# Nanobody mutations at the surface of a glycosyltransferase

Target, 4,4'-diaponeurosporenoate glycosyltransferase from Microbacteriaceae: MSDSAQIELVGVVMPVRNEAALLPRALDALAESMAQARESTGVELRLLVVDDASSDGSADIAAARAGVELLRSSARSVGAARALGAAALLDGRAPERVWIASTDGDSAVPANWVLTHLRFAAAGAEALRGSIRPDPADLTLEQLDLWGRLNPPSESHPHIHGCNLGVRGDRYLQAGGFGGEEADEDVRLVIRLTAIGARVLSTDSAPVLTSARTHGRTPDGFARYVRTALEGA

Starting binder, a 115-residue nanobody (VHH): QVQLVESGGGLVQAGGSLRLSCAASGFTYPITAMYWYRQAPGKEREWVAAIATIGGITEYADSVKGRFTISRDNAKNTVYLQMNSLKPEDTAVYYCYVKSRRGYWGQGTQVTVSA

Folding the sequences together gives this model.
């Protein structure tokens, strides 16, 4: 008998703080990806948006969408917000049968995103590191060219992005979960997953489109990468 | 051929310092992170420290936090473990582990801390 954990629930966790402009696109993309997975599998699907002290209309946008479970946080910490959503998914569940799929309110997943995570889980992945693509509307042609040279497509890419990360619930718990860090919670979780011997795989098969606007206030986020690595182009 | 070469182990008195090195070569896929583990006689191998390739984020086991520092020289593709304030409990074989498409182990280097 096979004892590979069969995933019974995919829960999408999306922390949101002041993303009213991009959140509708993020939710539309997720709805399409979840519908595609629902057509192809019998896996239960949940979408948890964690509103982390937004002062714009983000919470209202999420609350108005069918199929969105809205959670509130006042931590002002992306790691704490992800942890809250993950805890809600795991409550009352066999954690080895839950896949926690992390994305962000400024990001648009591809239509195959949920199915890709499920395919890798079925192939034995206990965590999955996906790739990103910068929104081309946010970059010059020179910046896009430079980004492409620095980030060639690869199933074995070295990047860790919280907007494209999946983990099986039992390994998530064993690794200590997302911490309350203001930044780098994604990298720290992946480091700990590897340290405990979890099977961490990577893919470029379902790249997530993310904002590259340079006026972001995230010191360690993609906007910082654009300022430091790409603006010399 | 992937090769991991550890060095820098030895005998040191309690309170002393050692610096371990692990030189990585032969990788065809990008390295995601580099790790140090250790194994004392009769005990299971335990994680000590890690450093991510991109961004240089570090993590430490509680038992070594504040005493050990992991670092990396990207030009030499080498990871280091600076071990200060060594205790007899730190006596172990220290292993380099490098994660790429899959993980690779070094041969280990002995650290012995005398009272």
């Amino acid at each position: 008998m096979s004892d590979s954990a069969q995933i019974e629930l995919v829960g999408v966790v999306m922390p949101v703080r002041n993303e009213a402009a991009l959140l509708p696109r993020a939710l539309d993309a997720l709805a399409e990806s979840m519908a595609q997975a629902r057509e192809s599998t019998g896996v239960e699907l949940r979408l948890l948006v964690v509103d982390d002290a937004s002062s714009d209309g983000s919470a209202d946008i999420a609350a108005a969408r069918a199929g969105v479970e809205l959670l509130r946080s006042s931590a002002r910490s992306v790691g704490a917000a992800r942890a809250l959503g993950a805890a809600a998914l795991l409550d009352g569940r066999a954690p080895e049968r839950v896949w926690i799929a992390s994305t962000d309110g400024d990001s648009a997943v591809p239509a195959n995103w949920v199915l890709t995570h499920l395919r890798f889980a079925a192939a034995g992945a206990e965590a999955l590191r996906g790739s990103i693509r910068p929104d081309p509307a946010d970059l010059t042609l020179e910046q896009l060219d430079l980004w492409g040279r620095l980030n060639p497509p690869s199933e074995s890419h070295p990047h860790i992005h919280g907007c494209n990360l999946g983990v099986r619930g039992d390994r998530y718990l064993q690794a200590g979960g997302f911490g309350g860090e203001e930044a780098d919670e994604d990298v720290r979780l992946v480091i700990r997953l590897t340290a405990i011997g979890a099977r961490v795989l990577s893919t470029d098969s379902a790249p997530v489109l993310t904002s590259a606007r340079t006026h972001g206030r995230t010191p360690d986020g993609f906007a910082r990468y654009v300022r430091t690595a790409l603006e010399g182009a | 051929q992937v090769q991991l070469v550890e060095s820098g182990g030895g005998l040191v008195q309690a309170g002393g310092s050692l610096r371990l090195s692990c030189a990585a070569s032969g990788f065809t896929y990008p390295i995601t992170a580099m790790y140090w583990y250790r194994q004392a006689p009769g005990k299971e191998r335990e994680w000590v420290a890690a450093i991510a390739t991109i961004g240089g984020i570090t993590e430490y086991a509680d038992s070594v936090k504040g005493r050990f520092t992991i670092s990396r020289d990207n030009a030499k593709n080498t990871v280091y473990l600076q071990m200060n304030s060594l205790k007899p409990e730190d006596t172990a074989v220290y292993y380099c582990y490098v994660k790429s498409r899959r993980g690779y182990w070094g041969q280990g280097t002995q650290v012995t801390v005398s009272a």

The site spans a target loop at Ser156 to Ile160 and a target helix at Asp186 to Ile196. The helix offers nonpolar surface at Val187, Ile191 and Ala195, a hydroxyl at Thr194 and positive charges at Arg188 and Arg192, with acidic Asp184 just before it.

In the starting binder, Tyr29, Pro30 and Ile54 meet the loop, while Tyr35, Tyr37, Trp47, Ile57, Thr58, Glu59 and Lys99 meet the helix. Numbering is sequential along each chain and follows no antibody scheme. All structures and outcomes here are computed predictions, untested by experiment.

## 1. P30R+T32Y

Checked in silico, P30R+T32Y in CDR1 looks like a downgrade. Binder Pro30 rests against target Pro158, whereas Arg30 finds no stable partner. Binder Tyr32 and Ile31 now meet that proline, but Tyr29 and Ile54 lose their contacts with the target loop. This rearrangement may explain the decline, although neither mutation can be blamed alone. The starting design remains the current lead.

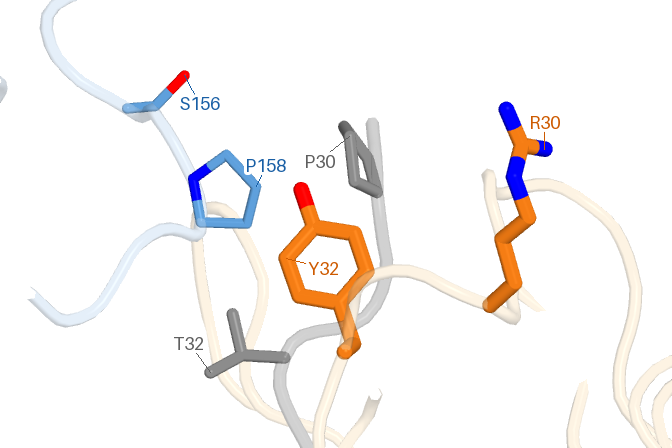
P30R+T32Y near target Ser156 and Pro158, with the old binder laid onto the new pose (old side chains gray, new ones orange, target residues blue). Only one of the repeated predictions is pictured each time, with dashes for its possible hydrogen bonds; the text follows the consensus of the predictions, so the two can differ.

## 2. G55R

G55R in CDR2 appears to have essentially no effect on predicted binding. Where glycine makes no lasting contact, arginine forms a salt bridge with target Asp184. Binder Thr32 and Arg101 gain contacts with the target loop, while Tyr29 and Ile54 lose theirs, so the gains and losses may cancel. The mutation is not kept.

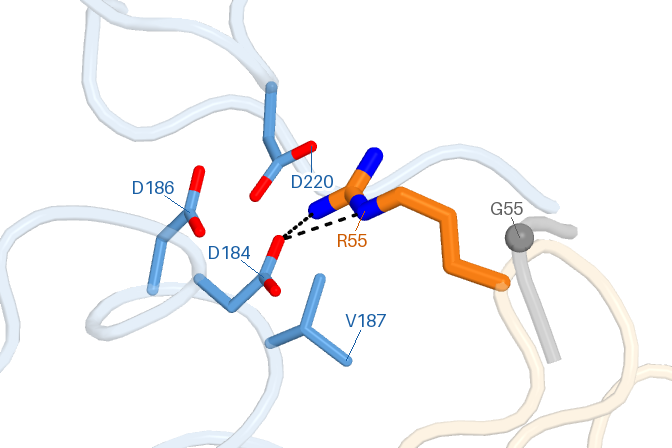
G55R with target Asp184, Asp186, Val187 and Asp220.

## 3. K99Y

In the K99Y variant, the binder's predicted hold on the target is weaker. Lys99 in CDR3 lies against target Thr194, but tyrosine only grazes target Val200 and Leu201. Binder Tyr35 also loses its packing against target Ala195, and new loop contacts from binder Thr32 and Arg101 do not make up the difference. A flexible lysine may fit beside the helix better than a rigid ring, and Lys99 stays.

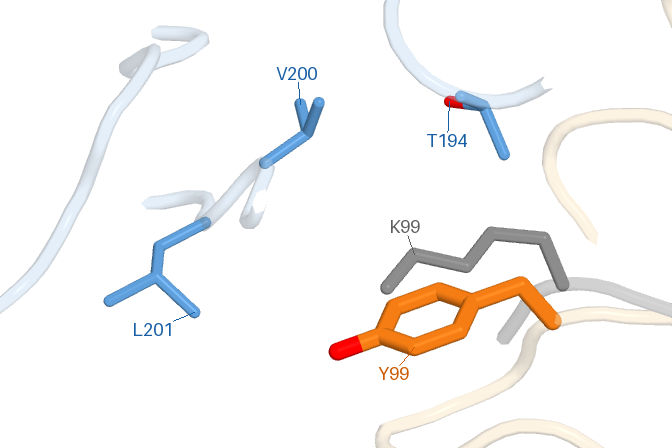
K99Y with target Thr194, Val200 and Leu201.

## 4. P30R+Y35I

By computation, P30R+Y35I in CDR1 looks like an upgrade. Arg30 keeps the contact that proline makes with target Pro158. Ile35 gives up tyrosine's hydrogen bond to target Thr194 and its contact with Ile191, but still sits against Thr194 and Ala195.

Elsewhere, binder Thr32, Tyr37 and Glu59 gain packing against target Pro158, Ala195 and Arg192 respectively, while binder Tyr29 loosens from target Ser156. A smaller residue at position 35 may let its neighbors settle onto the helix, though this variant does not separate the two mutations. Both are carried forward in the current lead.

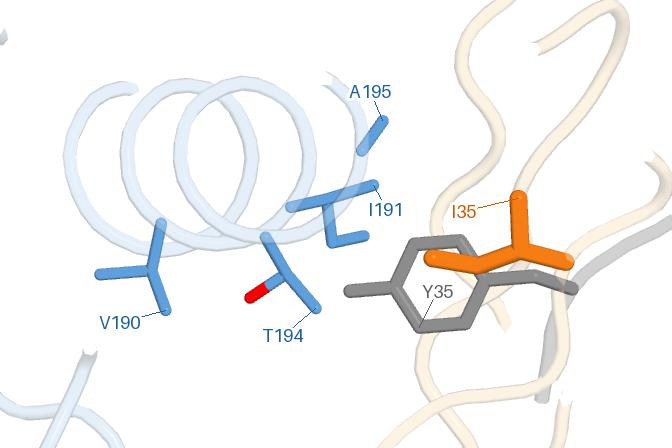
Y35I with target Val190, Ile191, Thr194 and Ala195.

## 5. Y29F

Y29F in CDR1 appears to impair predicted binding severely. The mutation removes only a hydroxyl from a residue that just brushes target Ser156, yet the variant cannot be placed reliably on the target. The contacts do not explain so large a loss, and Tyr29 is retained.

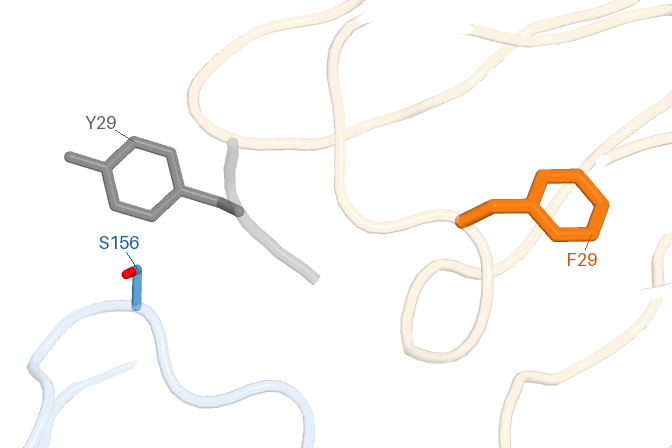
Y29F near target Ser156, with the variant laid onto the earlier design's pose.

## 6. R30M+A50W

With R30M+A50W, the binder's modelled hold on the target is far weaker. In the current lead, Arg30 in CDR1 lies against target Pro158, and Ala50 in CDR2 lightly touches target Ile191. The variant has no dependable bound position, so its contacts are unknown. Tryptophan may be too bulky for the space beside the helix, but the methionine could also contribute. Neither is kept.

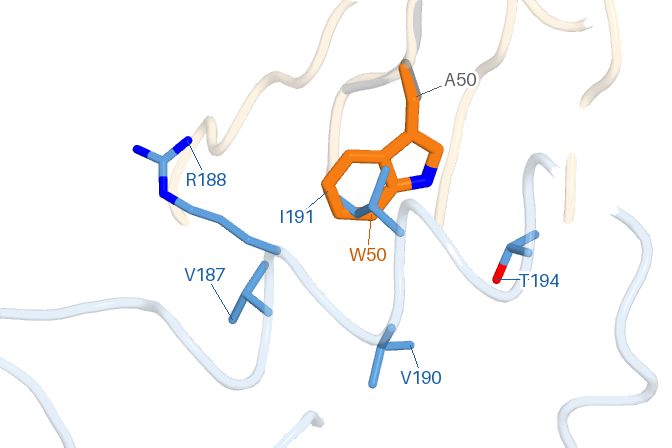
A50W near target Val187, Arg188, Val190, Ile191 and Thr194, with the variant laid onto the earlier design's pose.

## 7. G55R

Modelled on the current lead, G55R looks like an improvement. Arg55 again supplies a salt bridge to target Asp184 that glycine cannot make, and binder Ala33 gains contact with target Ile191. Unlike in variant 2, no contacts are lost elsewhere. This suggests that the same charge pair pays off once the surrounding interface can accommodate it. G55R joins the current lead.

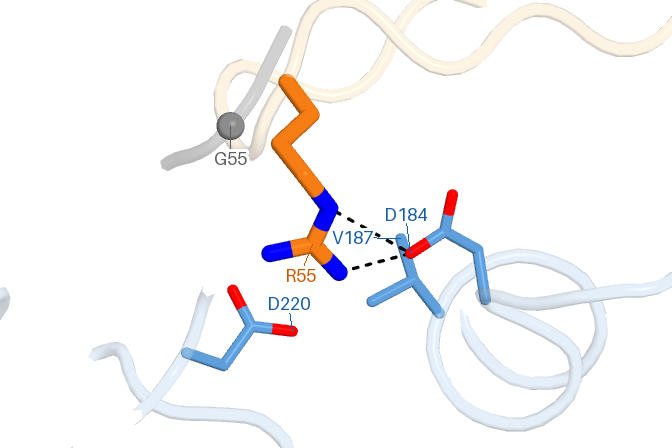
G55R with target Asp184, Val187 and Asp220.

## 8. T32Y

T32Y in CDR1 appears to improve predicted binding. Threonine packs only against target Pro158, whereas tyrosine also reaches target Arg129 and Thr194 and hydrogen-bonds to the latter. The long aromatic side chain and its polar tip plausibly help by linking loop and helix.

Binder Tyr29, Ile54 and Lys99 gain contact with target Ser156, Pro158 and Thr194 respectively, while binder Ala33 leaves target Ile191 and binder Ile54 leaves target Ile160. In variant 1, Tyr32 does not reach the helix, perhaps because binder Tyr35 still occupies that region. T32Y is carried forward.

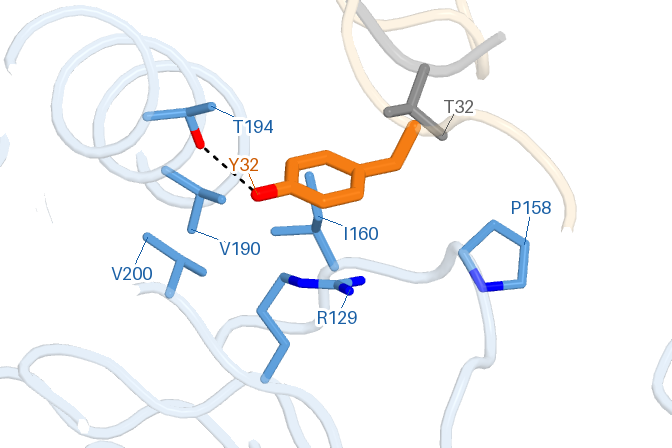
T32Y with target Arg129, Pro158, Ile160, Val190, Thr194 and Val200.

## 9. I31H

In the I31H variant, the binder's predicted hold is about the same. Both side chains at this CDR1 position only skim target Pro158, which probably explains why the change in polarity matters little. Binder Tyr32 adds a contact with target Val190 without evident benefit. The current lead keeps Ile31.

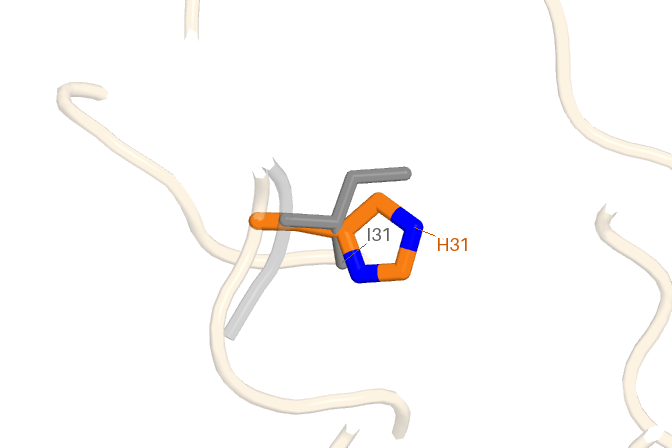
I31H, with no target residue close enough to be drawn.

## 10. Y29F

Checked in silico on the current lead, Y29F looks like a major downgrade. Tyr29 now rests against target Ser156, whereas phenylalanine makes no persistent contact and the binder shifts position. Binder Arg30 loses target Pro158, and binder Tyr32 loses both its contact with target Arg129 and its hydrogen bond to target Thr194.

Together with variant 5, this suggests that the hydroxyl helps hold CDR1 in place, although no hydrogen bond from it to the target is seen. The mutation is dropped.

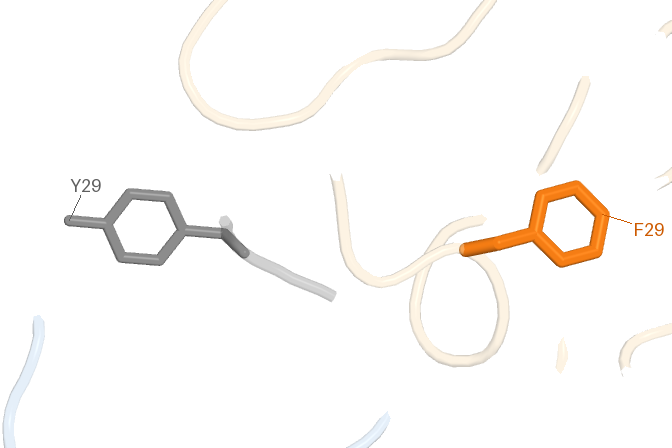
Y29F, with the old binder laid onto the new pose and no target residue close enough to be drawn.

## 11. I31D+T58S

I31D+T58S appears to leave predicted binding much as it is. Asp31 in CDR1 stays at the fringe of target Pro158, and binder Tyr32 again picks up target Val190. In CDR2, Ser58 keeps threonine's hydrogen bond to target Arg188. That bond comes from the binder's backbone, so losing a side-chain methyl group would be expected to cost little. Neither mutation is adopted.

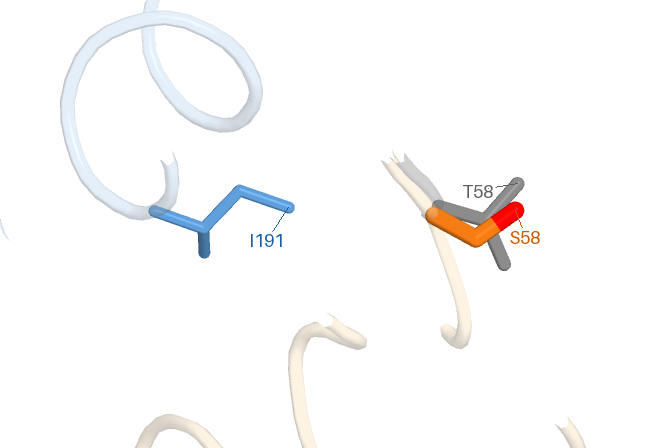
T58S with target Ile191.

## 12. R30P

With the reversion R30P, the binder's computed hold is essentially unchanged. Proline lies against target Pro158 as arginine does, and binder Ile54 trades target Pro158 for Ile160. A positive charge at position 30 therefore seems unnecessary. This points to Y35I as the likelier source of the gain in variant 4, although the background has since changed. The current lead keeps Arg30.

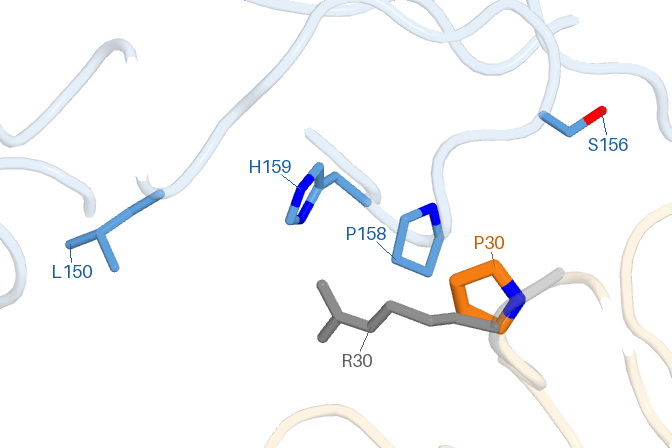
R30P with target Leu150, Ser156, Pro158 and His159.

## 13. R55G+I57L

By computation, R55G+I57L in CDR2 looks like a large step down. Gly55 gives up the salt bridge to target Asp184, and binder Tyr32 loses its packing against target Thr194. Leu57 covers the same target residues as isoleucine: Asp184, Val187 and Arg188. Given variant 7, removing the arginine probably accounts for part of the loss, but an effect of leucine's different branching cannot be excluded. Both mutations are discarded.

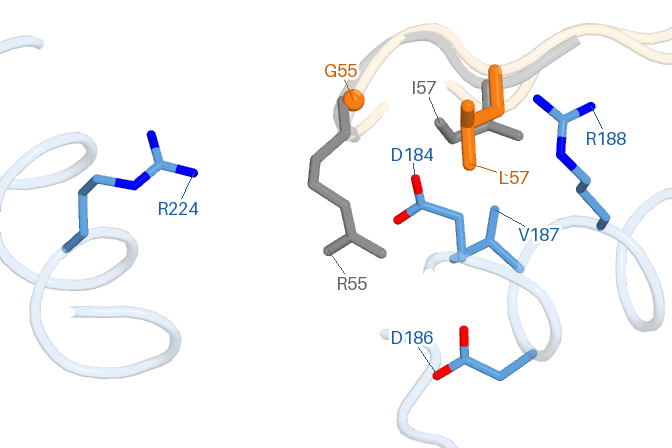
R55G+I57L with target Asp184, Asp186, Val187, Arg188 and Arg224.

## 14. I54L

I54L in CDR2 appears to make little difference to predicted binding. Leucine sits against target Pro158 and His159 just as isoleucine does, suggesting that this patch accepts either shape of a similarly sized aliphatic side chain. Ile54 stays.

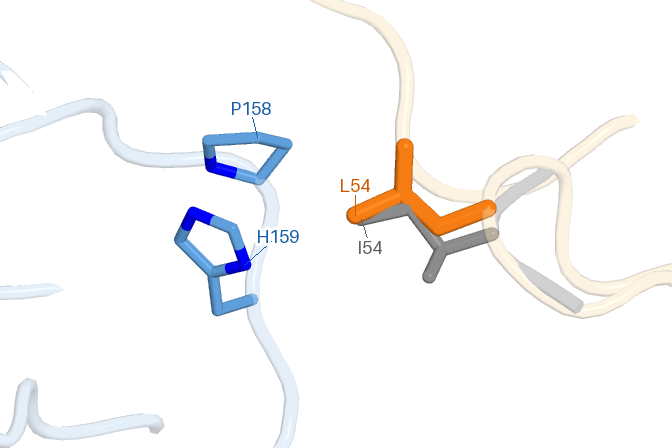
I54L with target Pro158 and His159.

## 15. R55Y

In the R55Y variant, the binder's predicted hold is roughly unchanged. Tyrosine gives up the salt bridge to target Asp184, but lies against target Ile160 and Val187 and hydrogen-bonds to the Ile160 backbone. Binder Tyr32 and Ala50 lose packing against target Thr194 and Ile191 respectively. The new contacts seem to offset the losses, so position 55 can apparently contribute without a charge. The current lead keeps Arg55.

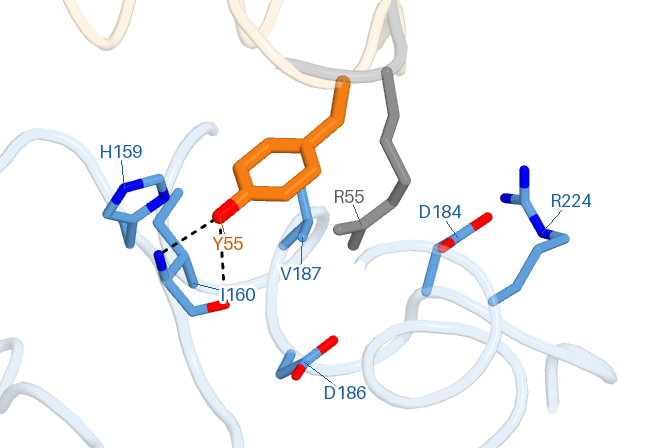
R55Y with target His159, Ile160, Asp184, Asp186, Val187 and Arg224.

## The resulting design

The best design overall is variant 8: QVQLVESGGGLVQAGGSLRLSCAASGFTYRIYAMIWYRQAPGKEREWVAAIATIRGITEYADSVKGRFTISRDNAKNTVYLQMNSLKPEDTAVYYCYVKSRRGYWGQGTQVTVSA

It carries P30R+T32Y+Y35I+G55R and is predicted to bind far better than the starting nanobody, with a confidently modelled interface.

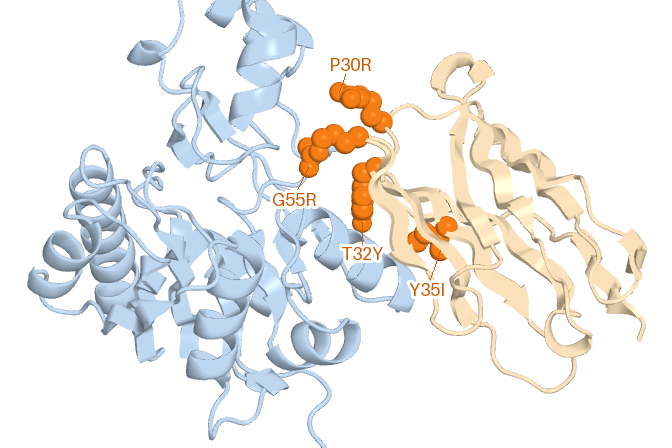
The whole final complex, with the target pale blue, the binder pale orange and the side chains that differ from the start as orange spheres.

## What this target wants from a binder

The predictions favor a binder that engages the target's loop and helix together. In CDR1, they favor tyrosine at position 29, hydroxyl included, and tyrosine at position 32 reaching from target Pro158 to Thr194. The latter helps in a design with the smaller, nonpolar Ile35. In CDR2, they favor an aliphatic residue at position 54 and a large side chain at 55, either arginine pairing with target Asp184 or tyrosine meeting target Ile160 and Val187.

Along the helix, binder framework residues Tyr37 and Trp47 cover target Ala195, binder Ile57 covers target Val187 and Arg188, and binder Glu59 pairs with target Arg188 and Arg192. None is varied alone, so their value is inferred from contacts. Binder positions 30, 31 and 58 are more permissive, accepting proline or arginine at 30, polar residues at 31 and serine at 58.

The predictions argue against phenylalanine at binder position 29 and tyrosine in place of Lys99. Tryptophan at 50 and a return to glycine at 55 also look unfavorable, though each comes paired with another mutation. Context matters too: G55R and T32Y improve predicted binding only in designs that already carry Ile35, so a mutation that fails once can be worth retrying after its neighbors change.